The target is the HD/PDEase domain-containing protein from Thermoprotei: MSVISKELIEKWKQYDPFVGELVNIIEKDEEVKALLEMSNINAVGRLGYNDHGPVHAKIVAGTSLEILGLLLKKNVELTTLKQGTAKNLDEVKFILVMASYLHDIGNSIHREYHEAIGSLLAKDIVDRIIQSMFPNIGPRRYFLRQEILSAIFSTEMETKPLTLEASIVKLADGLDMSEGRARLPYKMGKVDMHSLSALNVKRVQLTCDETVPIVVEVFLGDMAGFFQVERVLLPKLESGKLKGMVRIDIFDSKNNKVFSVAT
The starting binder is a nanobody of 120 residues: QVQLQESGGGLVQAGGSLRLSCAASGSTSNIVFTGWYRQAPGKEREQVAGISNTGRTLYADSVKGRFTISRDNDTVYLQMNSLKPEDTAVYYCAAVELLDPDTDLGIRYWGQGTQVTVSS

The two are predicted to dock like this:
């Protein structure tokens, strides 16, 4: 059972040396840092929306890895390994972490079409980091890169992910919906606290059971938070290849289950 | 801006029924969730029921099986059956307007409330 937060990626860094090295390289990259900061300047500062910067990137990356862990526990076959565009599990983790950190960088230019813009912006960044992490990969680097760019592109609400890995990133993006997601707009005075308590998701947890590989547990502070599940989470989940593997259970402020949907 | 007006409250004997209405006016096209809340004298406001713009419904345990929420265009209804004295409260409608279709940010508006009194 894992609580969705920025701490998940920190636990993975400690648990998994490959992830630790990768995240250090990404977070020290001056261009990545600047594009994530510029994304928040545009999205939060200029438009008054939720966080699209480095904290959101961390949450999505950690959540993607947690989802991967749950799928592996249930022996679910990964698209990129089956089809050979990734050679091993480290390359799968590379796809997930890179796509998670970079999926919102298109906001550094504009929110309109940012998923498509971001996928093109990411090309040189991904090439640079592949060369650092996989110096002997050879021509396979272009296939690994394209899997990352495709995952970034597929975070667009209406786009159907082509791989399980892209589906993981898209679901993880939709799961960042707790009070923490409003963290920058509130601190910048864009939305008062009474309005933010109407956002109304206290926490989100990932677990599994005997019936499905992934159980998403959403704890609402107020039933009004249900709109986030319906308008953000469900469409992202239903667009991809995790359909049929996930149940979403919703609990009210007294921890009573008030809604459940299997996909 | 969204304005909400509740109606349909009143006095009813235990076991009876009432139907509350919440009419929304103003810029209503981005309302994505509407809920009913209640506050009894000396108690904190509590959640009763909610409905999304696709018709999905949520209920507090205390009202499951007795209350039904529904929507027709810009009006949300709460059908309250098998009323008990403990259902006595001021009932409030609240609606969430979506600010950003790609994120989870919304604003909540409240109605003025309608009194429901259930006599034993």
């Amino acid at each position: 059972m894992s609580v969705i937060s920025k701490e998940l990626i920190e636990k993975w860094k400690q648990y998994d040396p490959f992830v630790g090295e990768l995240v250090n390289i990404i977070e020290k990259d001056e261009e990545v840092k600047a594009l994530l900061e510029m994304s928040n300047i545009n999205a939060v500062g200029r438009l008054g929306y939720n966080d699209h910067g480095p904290v959101h990137a961390k949450i999505v990356a950690g959540t993607s890895l947690e989802i991967l862990g749950l799928l592996l526990k249930k022996n679910v076959e990964l698209t990129t390994l089956k089809q050979g565009t990734a050679k091993n599990l480290d390359e799968v983790k590379f796809i997930l972490v890179m796509a998670s950190y970079l999926h919102d960088i298109g906001n550094s230019i504009h929110r309109e079409y940012h998923e498509a813009i971001g996928s093109l912006l990411a090309k040189d960044i991904v090439d640079r980091i592949i060369q650092s992490m996989f110096p002997n990969i050879g021509p396979r680097r272009y296939f690994l890169r394209q899997e990352i760019l495709s995952a970034i592109f597929s975070t667009e609400m209406e786009t159907k992910p082509l791989t399980l890995e892209a589906s993981i990133v898209k679901l993880a993006d939709g799961l960042d919906m707790s009070e923490g997601r409003a963290r920058l707009p509130y601190k910048m005075g864009k939305v008062d606290m009474h309005s933010l308590s109407a956002l109304n998701v206290k926490r989100v947890q990932l677990t599994c059971d005997e019936t499905v590989p992934i159980v998403v547990e959403v704890f609402l502070g107020d039933m009004a938070g249900f709109f986030q599940v319906e308008r953000v989470l469900l469409p992202k989940l239903e667009s991809g290849k995790l359909k049929g593997m996930v149940r979403i259970d919703i609990f009210d402020s007294k921890n009573n289950k008030v809604f459940s949907v299997a996909t | 801006q969204v304005q909400l007006q509740e109606s349909g409250g009143g006095l009813v004997q235990a076991g009876g029924s009432l139907r509350l209405s919440c009419a929304a006016s103003g810029s209503t096209s981005n309302i994505v969730f509407t809920g009913w809340y209640r506050q009894a004298p000396g108690k904190e406001r509590e959640q009763v029921a909610g409905i999304s713009n696709t018709g999905r419904t949520l209920y507090a345990d205390s009202v499951k099986g007795r209350f039904t929420i529904s929507r027709d265009n810009d009006t949300v209804y709460l059908q309250m059956n098998s009323l008990k004295p403990e259902d006595t409260a001021v009932y409030y409608c609240a609606a969430v307007e979506l600010l950003d279709p790609d994120t989870d940010l919304g604003i909540r508006y409240w109605g003025q409330g309608t009194q429901v009194t259930v006599s034993s």

Residues are numbered sequentially along each chain as shown, so the nanobody numbers do not follow an antibody scheme. Every structure and every change in binding described here was computed, not measured.

The site combines a helical stretch of the target (M223 to L234), a strand edge at V258 and F259, and loops around Y49, D222 and N256. In the starting model, binder residues F33 and L58 sat on the nonpolar patch formed by M223 and F226. Binder R56 paired with the target acid E230, and binder R108 with D222. The long CDR3 loop reached F227 and Y49, where binder D100 also formed a salt bridge with R111. The site therefore offers grease, charge and polar groups side by side.

### Design 1: G50->L + L58->F

With G50->L + L58->F, both in CDR2, the design was predicted to bind far worse than the starting binder, which remained the reference. G50 had only skirted M223, while L50 packed against it. F58 kept M223, F226 and F259 but lost V258. Nearby, F33 lost M223 and F226. The added bulk probably crowded this patch, though the two mutations were not separated.

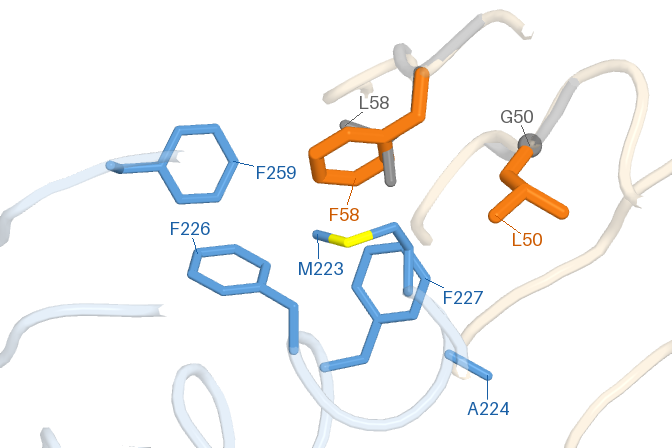
G50->L + L58->F near target residues M223, F226 and F259, with the old side chains gray, the new ones orange and the target's residues blue. Only one of the repeated predictions is pictured each time, with dashes for its possible hydrogen bonds; some don't hold up in repeat predictions, and the text doesn't count them.

### Design 2: S52->T + T103->I + D104->W

S52->T in CDR2, joined by T103->I + D104->W in CDR3, left predicted binding about level with the reference, which was kept. T52 still touched F226 and hydrogen-bonded to E230. I103 packed on Y49, and W104 gave up a hydrogen bond to N50 for contacts with F227, Q228 and V232. Elsewhere, F33 lost F226 and D61 lost its hydrogen bond to N256, which may have offset the new packing.

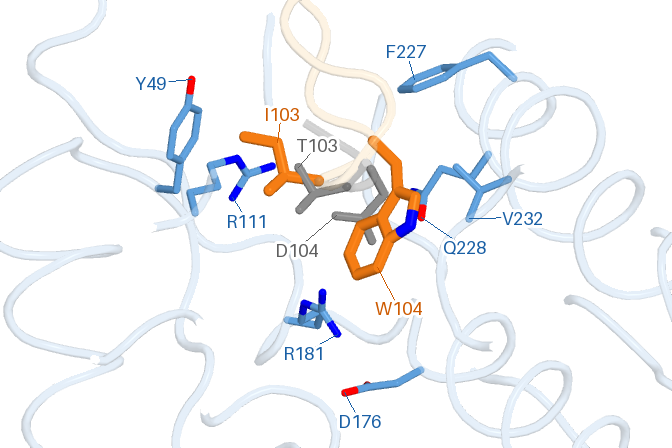
T103->I + D104->W near target residues Y49, F227, Q228 and V232.

### Design 3: F33->K + L105->I

The pair F33->K + L105->I, in CDR1 and CDR3, ranked far worse by prediction, so the starting binder was still the reference. F33 had rested on M223, A224 and F226, and L105 on Y49. Neither replacement could be placed reliably in the model, so the new contacts are unknown. A charged lysine is a plausible misfit for the greasy surface under position 33, but the pair was tested only together.

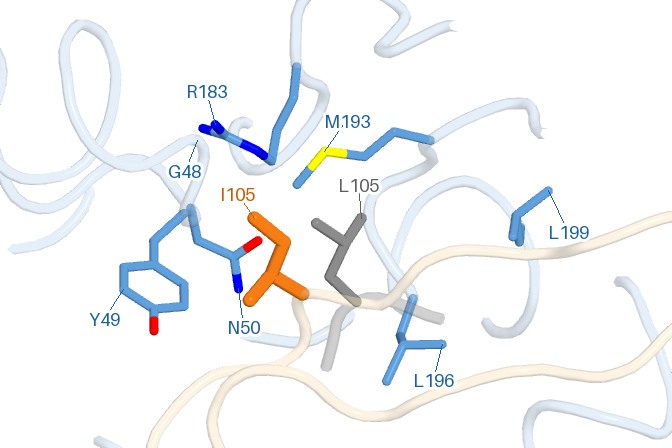
L105->I near target residues Y49, M193 and L196.

### Design 4: D104->L

A single CDR3 mutation, D104->L, brought a predicted gain and became the new reference. D104 had hydrogen-bonded to N50 and packed on Q228; L104 kept only Q228. The binder also shifted, giving E46 a salt bridge with K254 and bringing D102 and T103 onto Y49, while D61 lost its bond to N256. Leucine's nonpolar side chain may suit this spot better than a charged one, but the shift makes the cause hard to pin down.

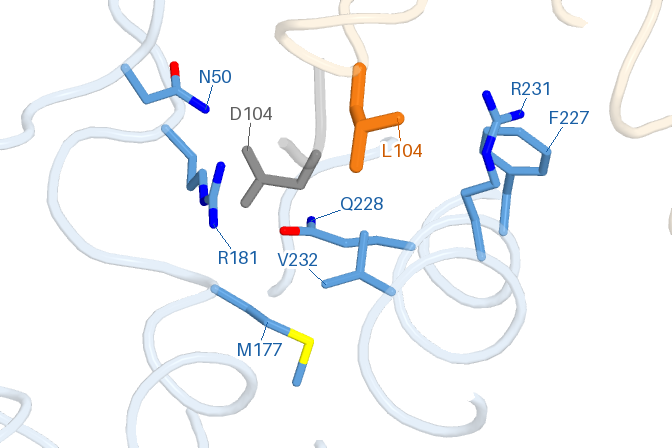
D104->L near target residues N50, F227, Q228 and V232.

### Design 5: T54->K + D102->E + G106->A

T54->K in CDR2, with D102->E + G106->A in CDR3, was predicted to bind better than the reference and replaced it. K54 stayed against E230, losing the threonine's hydrogen bond but placing a positive charge beside an acid. E102 kept its hold on Y49 and added a salt bridge with R111. A106 packed on F227 in place of a backbone hydrogen bond to S197. The charge pairings offer a likely reason, but the credit cannot be divided among the three.

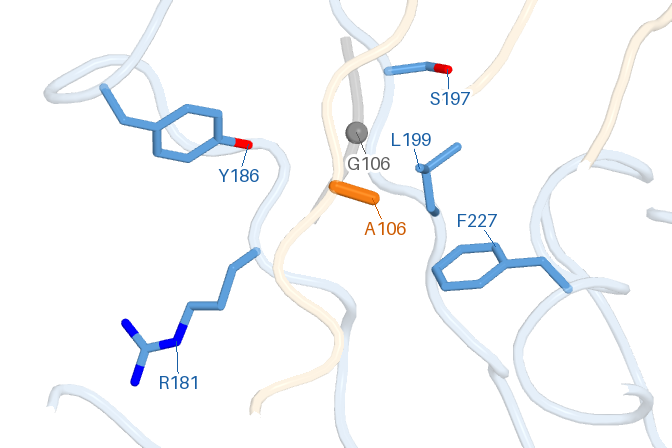
G106->A near target residues S197, L199 and F227.

### Design 6: S52->P + L104->S

Next came S52->P + L104->S, a CDR2 and CDR3 pair with a large predicted loss; Design 5 stayed the reference. P52 still touched F226 but lost the hydrogen bond to E230, which proline's side chain cannot make. S104 hydrogen-bonded to Q228 and kept F227, but lost V232. The binder shifted too, and E46 lost its salt bridge with K254. Which mutation did more harm is unresolved.

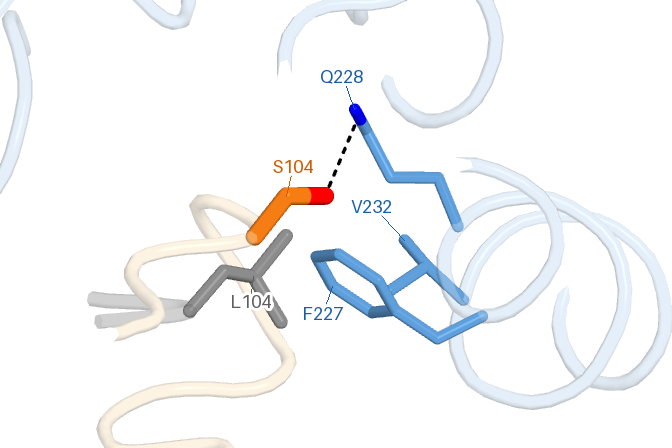
L104->S near target residues F227, Q228 and V232.

### Design 7: V96->T

V96->T, alone in CDR3, was predicted to make almost no difference, and the reference did not change. Both side chains packed on F227. Threonine is close to valine in size, which probably explains why the added polarity mattered little.

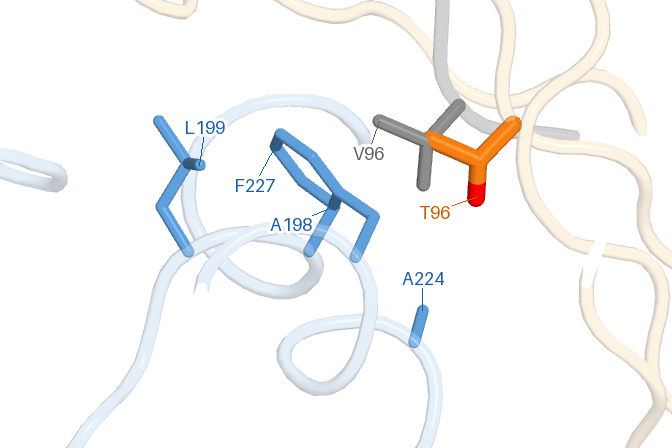
V96->T near target residues L199, A224 and F227.

### Design 8: S52->N + L58->I

The CDR2 pair S52->N + L58->I ranked far worse in the predictions, leaving the reference in place. N52 kept the hydrogen bond to E230 but lost F226. I58 held M223 and V258 but lost F226 and F259. F33 also came away from F226, and the binder shifted. The shared loss of nonpolar contact around F226 is a reasonable suspect, though the pair hides each mutation's share.

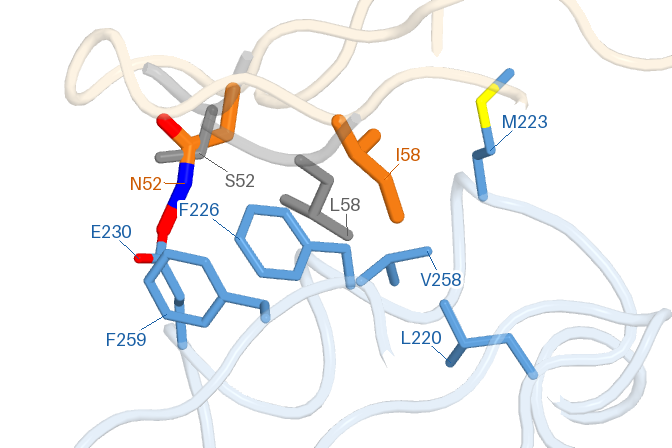
S52->N + L58->I near target residues M223, F226, E230, V258 and F259.

### Design 9: S52->T + T57->D

S52->T + T57->D, again both in CDR2, gave a predicted loss, and Design 5 remained the reference. T52 kept F226 and the hydrogen bond to E230, as it had in Design 2. D57 only skirted F259, where threonine had also grazed V258. F33 lost F226. An acid next to nonpolar F259 may be unfavorable, but these contacts do not settle the matter.

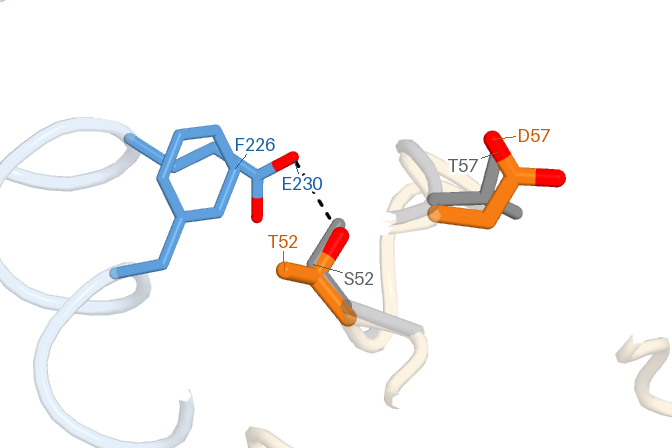
S52->T + T57->D near target residues F226 and E230.

### Design 10: I107->E

Changing one CDR3 residue, I107->E, left the predicted ranking about where it was, so the reference stood. I107 had packed on V191; E107 merely came near K190. L105 picked up L184 while L104 lost F227. The small effect suggests that the V191 contact contributed little.

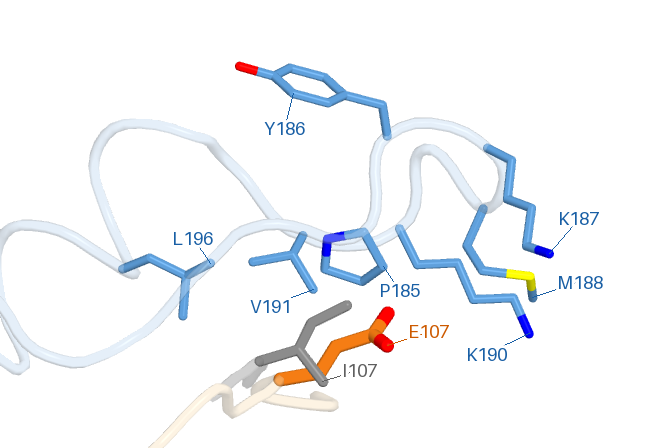
I107->E near target residues K190 and V191.

### Design 11: E102->W + T103->H + L105->A

Three CDR3 mutations, E102->W + T103->H + L105->A, were predicted to bind about as well as the reference, which was retained. W102 exchanged the salt bridge with R111 for packing on Y49, R111 and E112. H103 kept Y49 and added a hydrogen bond to it. L105 had no steady contact in this reference, and A105 only brushed A182. Aromatic packing may have made up for the lost charge pair.

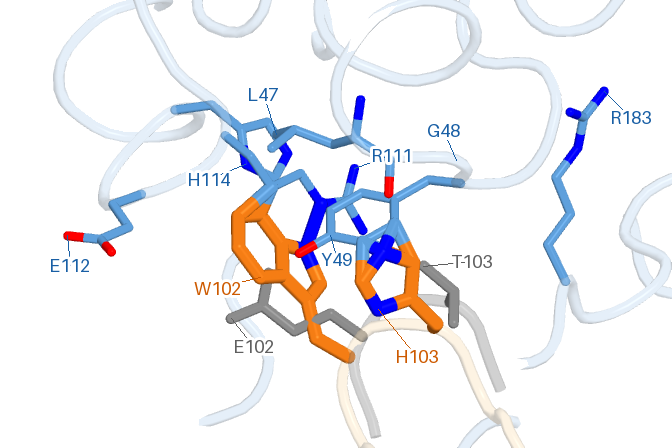
E102->W + T103->H near target residues Y49, R111 and E112.

### Design 12: R56->M + T57->I + L98->K

R56->M + T57->I in CDR2, with L98->K in CDR3, ranked far worse by prediction, and the reference held. M56 kept the packing on F226, E230, L234 and F259 but not the salt bridge with E230. I57, like T57, only grazed V258 and F259. L98 had packed on R231, whereas K98 put a second positive charge near it. Lost attraction and new repulsion both fit the result, but they were not tested apart.

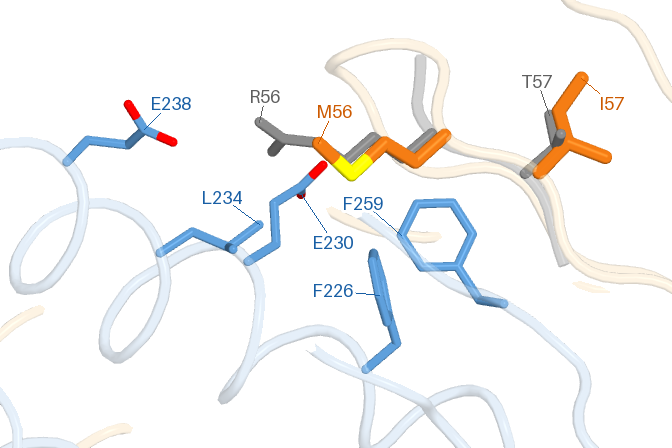
R56->M + T57->I near target residues F226, E230, L234 and F259.

### Design 13: S52->Q + L99->I + T103->V

S52->Q in CDR2, with L99->I + T103->V in CDR3, produced a large predicted loss, so Design 5 was again kept. Q52 still packed on F226 but lost the hydrogen bond to E230. Neither L99 nor I99 had a steady contact, and V103 stayed on Y49 as T103 had. The binder shifted, with F33 losing F226 and L58 losing F259. Glutamine's greater length may fit poorly at position 52, though the trio does not prove it.

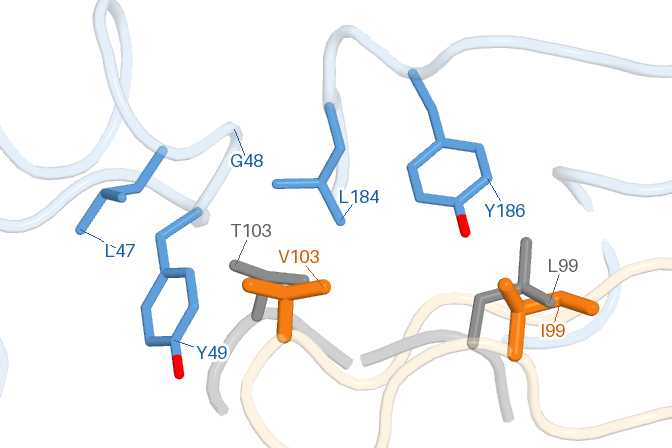
L99->I + T103->V near target residues Y49, L184 and Y186.

### Design 14: N53->A + I107->E

N53->A in CDR2, paired with I107->E in CDR3, was predicted to bind better than the reference and took its place. N53 had only skirted E230; in the new model the backbones of A53 and K54 both hydrogen-bonded to E230. Q47 gained a hydrogen bond to S253, while L58 lost F259 and E107 had no steady contact. Since I107->E alone had changed little against the same reference, N53->A probably accounts for most of the gain, unless the two work together.

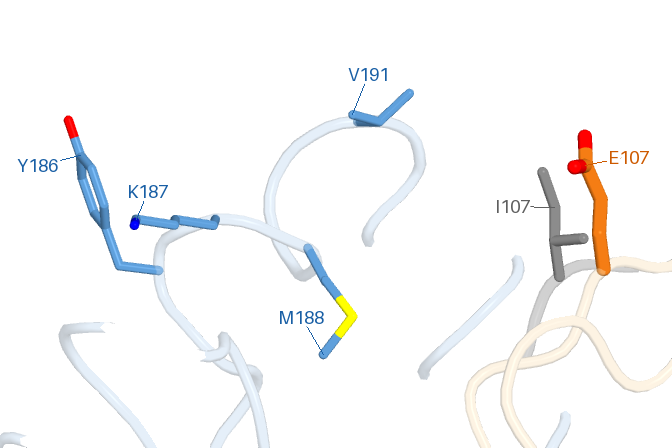
I107->E near target residues K187, M188 and V191.

### The best design

Design 14 finished as the overall best, predicted to bind far better than the starting nanobody. It carries N53->A, T54->K, D102->E, D104->L, G106->A and I107->E: QVQLQESGGGLVQAGGSLRLSCAASGSTSNIVFTGWYRQAPGKEREQVAGISAKGRTLYADSVKGRFTISRDNDTVYLQMNSLKPEDTAVYYCAAVELLDPETLLAERYWGQGTQVTVSS

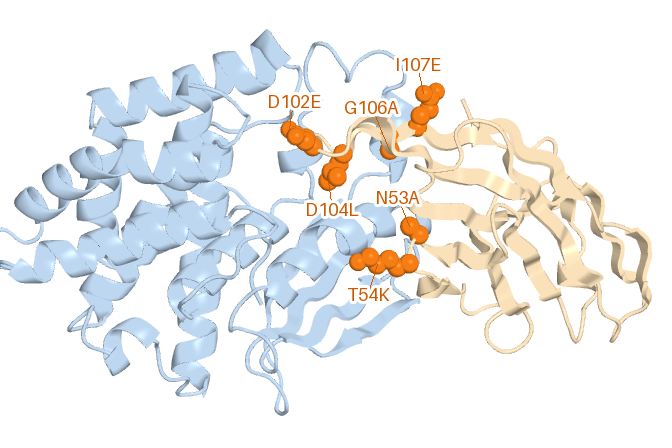
The whole final complex, with the target pale blue, the binder pale orange and the side chains that differ from the start shown as orange spheres.

### What this target wants from a binder

The predictions favor a nonpolar anchor on M223 and F226, supplied by F33 and L58. Both replacements tried at position 58, phenylalanine and isoleucine, came in designs that ranked far worse, as did lysine at 33, always alongside another mutation.

Around E230, they favor a small hydroxyl side chain at position 52 and positive charge at 56 and 54. Serine is the safest choice at 52: threonine kept its contacts with mixed results, while proline, asparagine and glutamine all appeared in large predicted losses. Alanine at 53 looks helpful.

In CDR3, position 102 can meet Y49 and R111 with an acid or, it seems, a large aromatic. Position 104 favors leucine over aspartate, and position 96 accepts valine or threonine against F227. Position 107 tolerates change. At 98, a nonpolar residue looks wiser than a positive charge facing R231.

The main things to avoid are extra bulk near M223, charge on the greasy patch and the loss of partners for E230. Most of these warnings come from combined mutations, so single changes would be the best next test.